Q: The target is a DUF6194 family protein from Actinomycetes: MTIVTKNYPGDESSRLERPDMFRVNIPAGKEAFIGWTGHAPGGPAGEDDPSVTDAVIAHPVYGSVGWLAVVNPGKRTGEATRELLRTACQRARARHERRHGA

The starting nanobody, numbered sequentially, is: QVQLQESGGGLVQAGGSLRVSCAASGRTDEIQSVAWFRQAPGKEREFLAAMVGDLYTKYGDSVRGRFTISRDYAKNSVDLQLDGLRPEDTAVYYCAAGKKAIYLDDEKYYSYWGQGTQVTVSS

Predicted starting complex, target first:
Amino acid sequence: MTIVTKNYPGDESSRLERPDMFRVNIPAGKEAFIGWTGHAPGGPAGEDDPSVTDAVIAHPVYGSVGWLAVVNPGKRTGEATRELLRTACQRARARHERRHGA
Amino acid sequence: QVQLQESGGGLVQAGGSLRVSCAASGRTDEIQSVAWFRQAPGKEREFLAAMVGDLYTKYGDSVRGRFTISRDYAKNSVDLQLDGLRPEDTAVYYCAAGKKAIYLDDEKYYSYWGQGTQVTVSS
């Protein structure tokens, strides 16, 4: 996972220039991505506003490879964000163990 | 083109339990979230619980620990188990379904609604 506090070239649609803004970027996996967004990674993109706060959305750039994003998680998405991060961590640990612990 | 049908409402004594079920028909492949709301006479509609597919569940603060949302694969329904019922739980219970899993507690993000099922809790 990554946390960003500013816009980058090619990744400005979350409008992180607003005061106290940050975005949590989550490598959620295909199943979670489809469940939250309603489409496969690389499929037809939704019409979600990438700058809305406290919402689980497709990453505005890396949604094509299955990343989710949440701008300023709060009361609505704080629990969901933590669960998605926990699951992403478990998936990363499992992949590491398959390569090194077989 | 999604139709939602609630069932399982009725009269129950305080402290009792009831299970309400929501069945969907039509273009159900469009559904990303299913939620339960309720509305008592003279009150605003209140969020109770929601599911995002089989991946995530969210509960309203007032019902956390007493109500449980789950999918019943045999009936192909989304159910809400109502435990520890009190007279103030008396309301019409509504199933709602959304095309997006965004702002799960906000009724305006749900496109499809059932007609509701009455739950009455007597003292």

A: Every structure and effect described here comes from a prediction model, not from measurement.

Q: The first trial combines p.Tyr56Leu, p.Ile102Met and p.Asp105Gly. What do the original residues touch?

A: The binder's CDR2 Tyr56 lies against target Trp36, Glu79 and Ala80, hydrogen bonding to the Ala80 backbone. In CDR3, Ile102 touches target Ala55, and Asp105 forms a salt bridge with target Arg76. The combination is predicted to be damaging, leaving no reliable pose. Losing the ring or the charge could explain this, but neither is isolated.

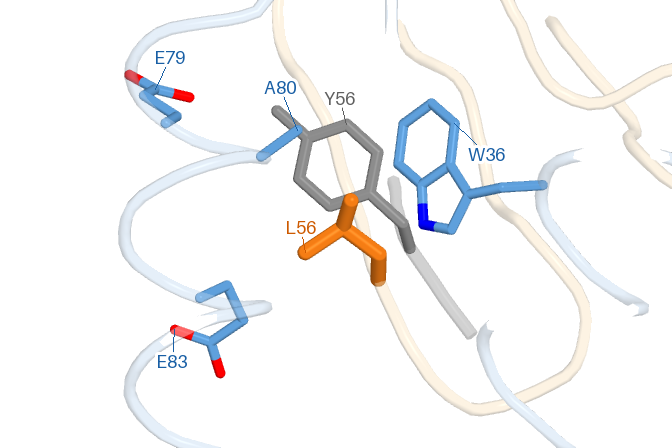
p.Tyr56Leu near Trp36, Glu79, Ala80 and Glu83, with the old side chain gray, the new one orange and target residues blue. In every panel, a dashed line is a polar contact in that particular model; the description keeps to bonds found in a majority of the models.

Q: What about p.Asp29Ser and p.Glu30Asp in CDR1, with p.Ser111Lys in CDR3?

A: None of these positions steadily touches the target. The trio is predicted to be tolerated, with no real change. The replacements also make no lasting contact, although binder Gln32 and Ala101 gain contacts with target Gly35 and Trp36, respectively. The starting design stays.

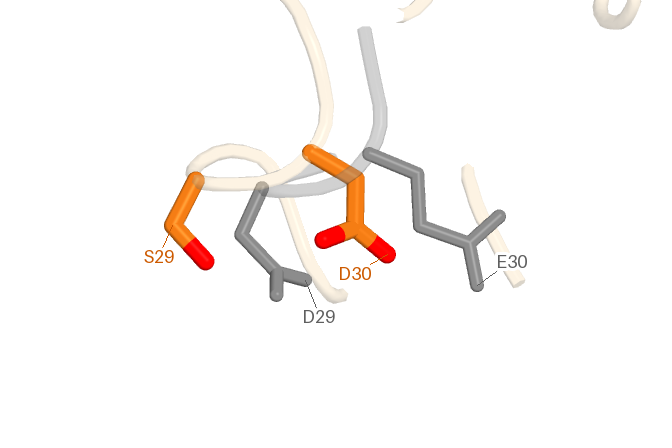
p.Asp29Ser and p.Glu30Asp, with no target residue close enough to draw.

Q: And p.Leu55Thr, p.Ile102Leu and p.Tyr103Ser together?

A: Binder Leu55, in CDR2, rests on the target's helical Glu31, Ala32 and Gly35. Ile102 and Tyr103 meet target Ala55, and Tyr103 also reaches Arg76 and hydrogen bonds to the Thr53 backbone. By the model, this variant is less likely to bind, and its placement is uncertain. Two side chains shrink, possibly costing packing, but the blame cannot be assigned.

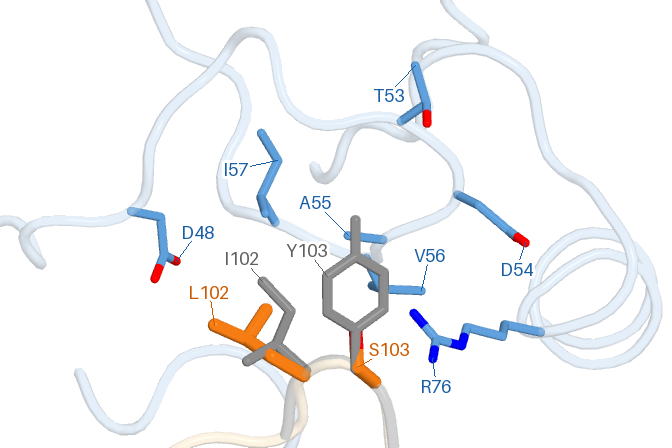
p.Tyr103Ser and p.Ile102Leu laid onto the earlier pose, near target Thr53, Ala55 and Arg76.

Q: What does p.Leu55His do alone?

A: It replaces the same helix-facing leucine and is predicted to be damaging. No dependable pose emerges. A polar, rigid ring may suit this patch poorly.

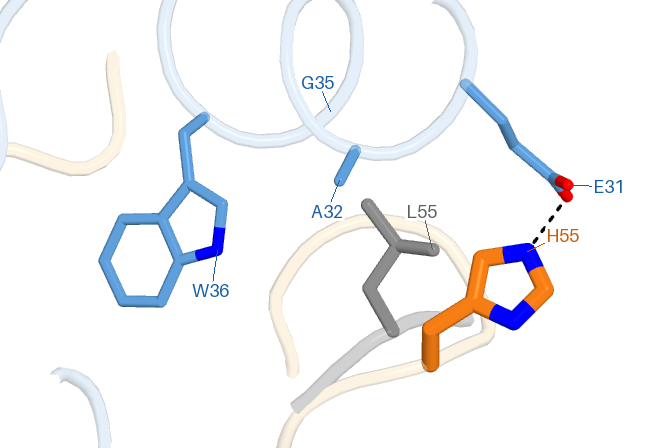
p.Leu55His near target Glu31, Ala32, Gly35 and Trp36.

Q: And p.Leu55Tyr?

A: Tyrosine takes leucine's place against target Glu31, Ala32 and Gly35, and the model finds binding less likely, with no settled pose. Both rings fare badly, suggesting that shape matters here.

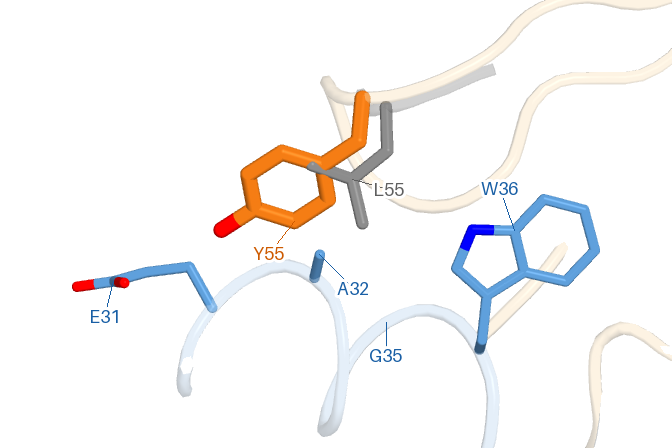
p.Leu55Tyr near target Glu31, Ala32, Gly35 and Trp36.

Q: How does p.Gln32Arg fare?

A: Binder Gln32, in CDR1, touches target Gly38. The mutation is predicted to be tolerated. Arginine keeps that contact and hydrogen bonds to the Gly38 backbone, without evident benefit, so it is not kept.

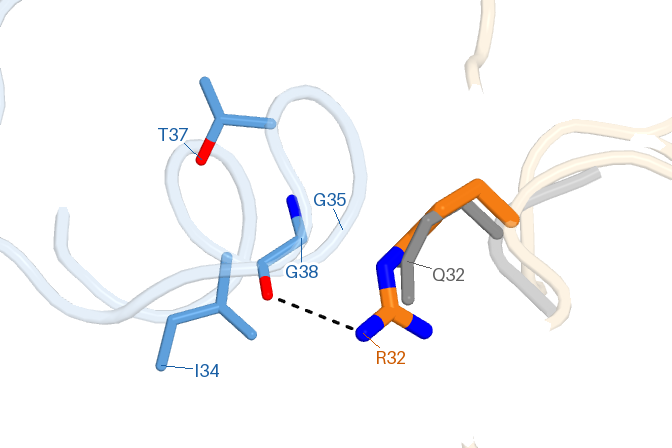
p.Gln32Arg near target Ile34, Gly35, Thr37 and Gly38.

Q: What happens with p.Val52Asp?

A: Binder Val52, in CDR2, sits against target Trp36. The prediction is that this is damaging, and the binder cannot be placed with confidence. Burying a charge against tryptophan is probably costly.

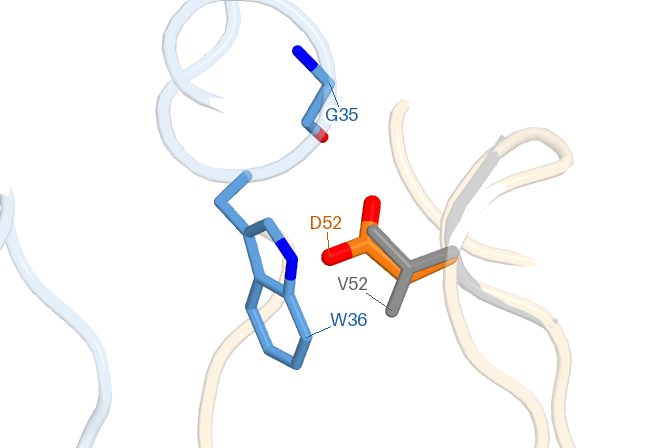
p.Val52Asp laid onto the earlier pose, beside target Gly35 and Trp36.

Q: And p.Ala101Gly?

A: Binder Ala101, in CDR3, also leans on target Trp36. The mutation is predicted to be advantageous, giving a new best design so far. Gly101 makes backbone-to-backbone hydrogen bonds with target Gly35 and Trp36, perhaps because removing the methyl lets the chains approach. Binder Gln32 shifts from target Gly38 to Ile34 and Gly35, Lys100 gains target Thr37, and Tyr103 loses its bond to target Thr53.

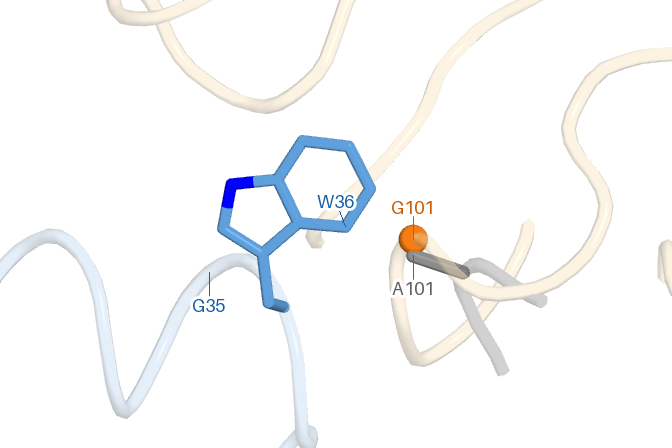
p.Ala101Gly beside target Gly35 and Trp36.

Q: On that design, what does p.Lys100Arg do?

A: Binder Lys100 touches target Thr37 and forms a salt bridge with Asp48. With arginine, the binder is more likely to bind, by the model, and the mutation carries forward. Both contacts persist, joined by hydrogen bonds to the backbones of target Trp36 and Val56. Arginine's additional hydrogen bond donors plausibly let it serve several partners at once.

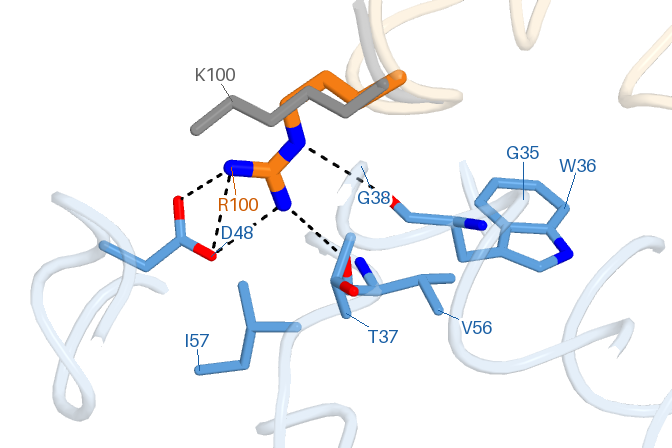
p.Lys100Arg among target Trp36, Thr37, Asp48 and Val56.

Q: What about p.Ile102Ser?

A: Binder Ile102 rests on target Ala55. The change is predicted to be advantageous and joins the best design so far. Ser102 hydrogen bonds to the backbones of target Trp36 and Val56, and binder Leu104 now meets Trp36, while binder Tyr103 and Asp106 lose their contacts with target Arg76. The gain may come from the loop resettling as much as from serine itself.

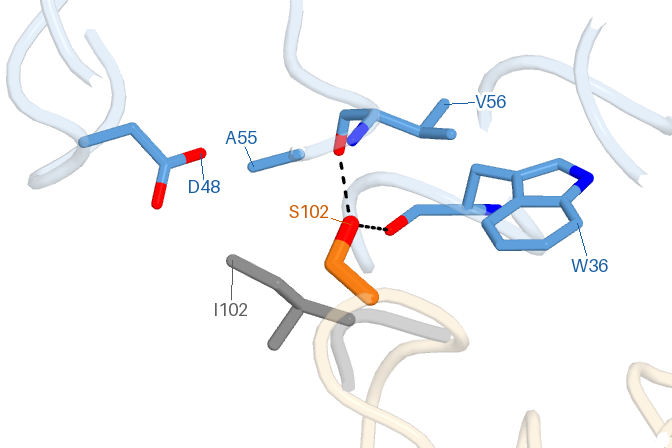
p.Ile102Ser near target Trp36, Ala55 and Val56.

Q: What follows from p.Ser33Thr, p.Lys58Arg and p.Ser102Leu together?

A: Binder Ser33, in CDR1, has no steady contact, Lys58 in CDR2 hydrogen bonds to the target's Arg76 backbone, and Ser102 makes the bonds just described. The model rates this variant more likely to bind, so all three are kept. Thr33 still has no steady partner, Arg58 keeps the bond and also lies against Arg76, and Leu102 only grazes target Ala55. Binder Tyr103 regains Arg76 and Arg100 bonds to the target's Val56 backbone, while Gly101 loses its bond to Trp36. No single mutation can be credited, but serine's bonds appear dispensable.

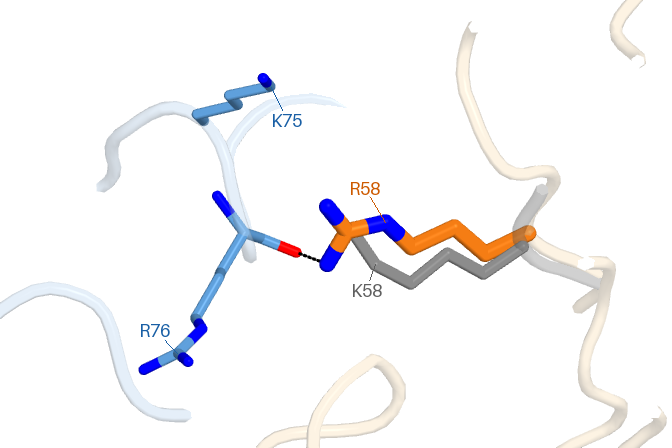
p.Lys58Arg beside target Lys75 and Arg76.

Q: And p.Val52Pro?

A: Binder Val52 now covers target Gly35 and Trp36. Proline is predicted to be severely damaging. It retains only Trp36, while binder Tyr56 loses target Glu79 and Arg58 loses its bond to Arg76. New contacts, including a salt bridge from binder Arg64 to Glu79, do not compensate. Proline's constrained backbone may distort CDR2.

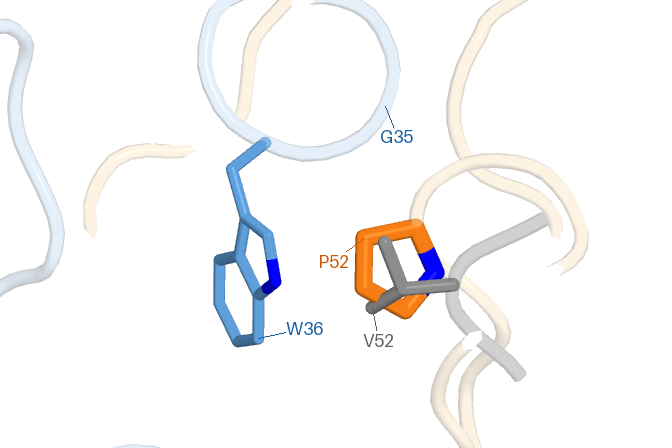
p.Val52Pro beside target Gly35 and Trp36.

Q: What does p.Tyr56Phe do?

A: Binder Tyr56 spans target Trp36, Glu79, Ala80 and Glu83, and hydrogen bonds to Glu79. Removing its hydroxyl is predicted to be tolerated. Phenylalanine keeps the packing without the bond, suggesting that the ring does the work. With no gain, tyrosine stays.

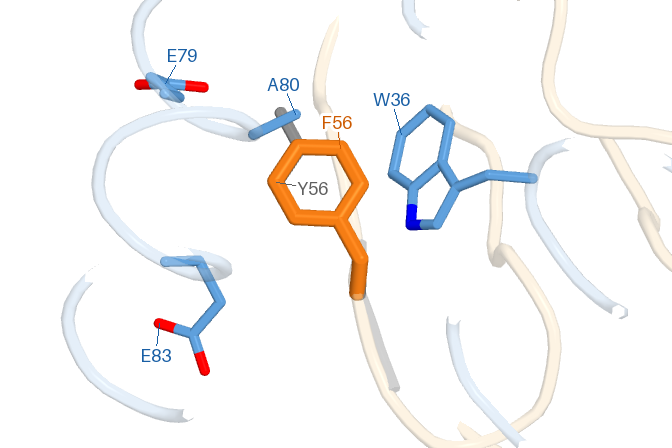
p.Tyr56Phe among target Trp36, Glu79, Ala80 and Glu83.

Q: How about p.Leu55Ile?

A: Binder Leu55 touches target Glu31 and Ala32. By the model, binding is about as likely as before, so leucine remains. Isoleucine keeps both contacts, though binder Asp54 comes near the like-charged Glu31. A similarly sized aliphatic side chain seems to fit where rings did not.

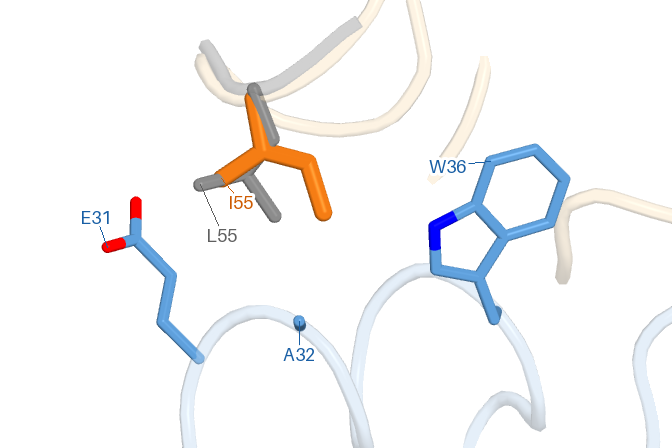
p.Leu55Ile near target Glu31, Ala32 and Trp36.

Q: And p.Arg58Thr?

A: Binder Arg58 lies along target Arg76 and hydrogen bonds to its backbone. The mutation is predicted to be tolerated, leaving the best design so far unchanged. Threonine gives up Arg76 and just brushes target Glu79. Binder Arg64 forms a salt bridge with Glu79, which may offset the loss, while binder Asp54 again nears target Glu31.

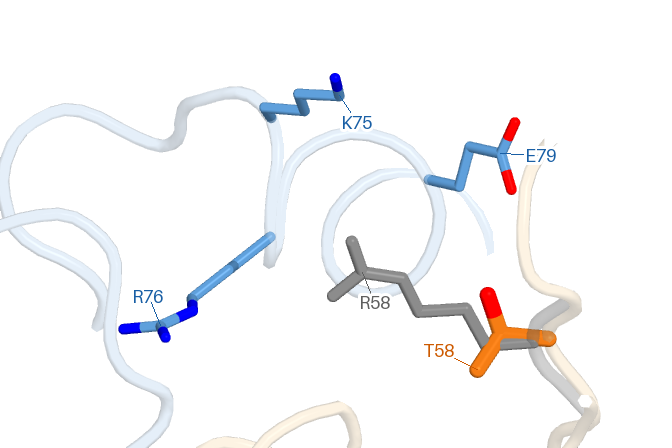
p.Arg58Thr near target Lys75, Arg76 and Glu79.

Q: What about p.Gln32Asn, p.Gly101Leu and p.Tyr103Asn?

A: Binder Gln32 touches target Ile34 and Gly35, Gly101 bonds to the Gly35 backbone, and Tyr103 rests on Arg76. This variant is far less likely to bind, by the model, and has no trustworthy pose. Leucine could crowd the close backbone approach at 101, but the other mutations may contribute.

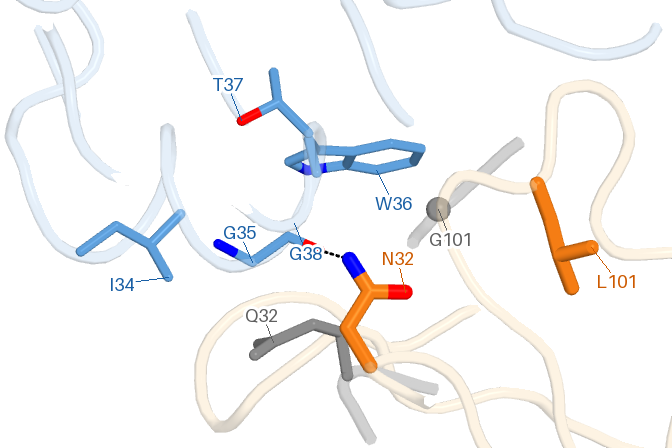
p.Gln32Asn and p.Gly101Leu near target Ile34, Gly35, Trp36 and Thr37.

Q: Which design is best overall?

A: The one carrying p.Ser33Thr, p.Lys58Arg, p.Lys100Arg, p.Ala101Gly and p.Ile102Leu. It has a confidently modelled interface and is predicted to be far more likely to bind than the start.

Its sequence is: QVQLQESGGGLVQAGGSLRVSCAASGRTDEIQTVAWFRQAPGKEREFLAAMVGDLYTRYGDSVRGRFTISRDYAKNSVDLQLDGLRPEDTAVYYCAAGKRGLYLDDEKYYSYWGQGTQVTVSS

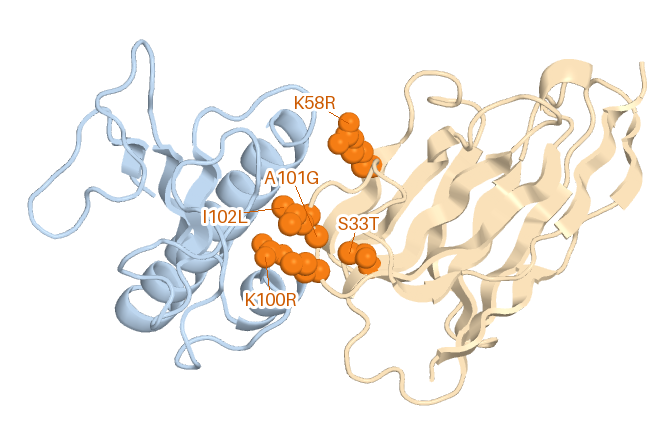
The whole final complex, with the target pale blue, the binder pale orange and side chains that differ from the start as orange spheres.

Q: What does this target want from a binder?

A: The predictions favor nonpolar cover around target Trp36, supplied by binder Val52, Leu104 and an aromatic ring at 56, with leucine or isoleucine at 55 against target Glu31 and Ala32. In CDR3, they favor glycine at 101, which bonds to the target backbone, and arginine at 100, which pairs with target Asp48 and bonds to nearby backbone. Binder Tyr103 and Asp105 hold target Arg76, though neither is tested alone. Binder positions 32, 58 and 102 allow some variety. The predictions argue against aspartate or proline at 52, rings at 55 and, less certainly, bulk at 101.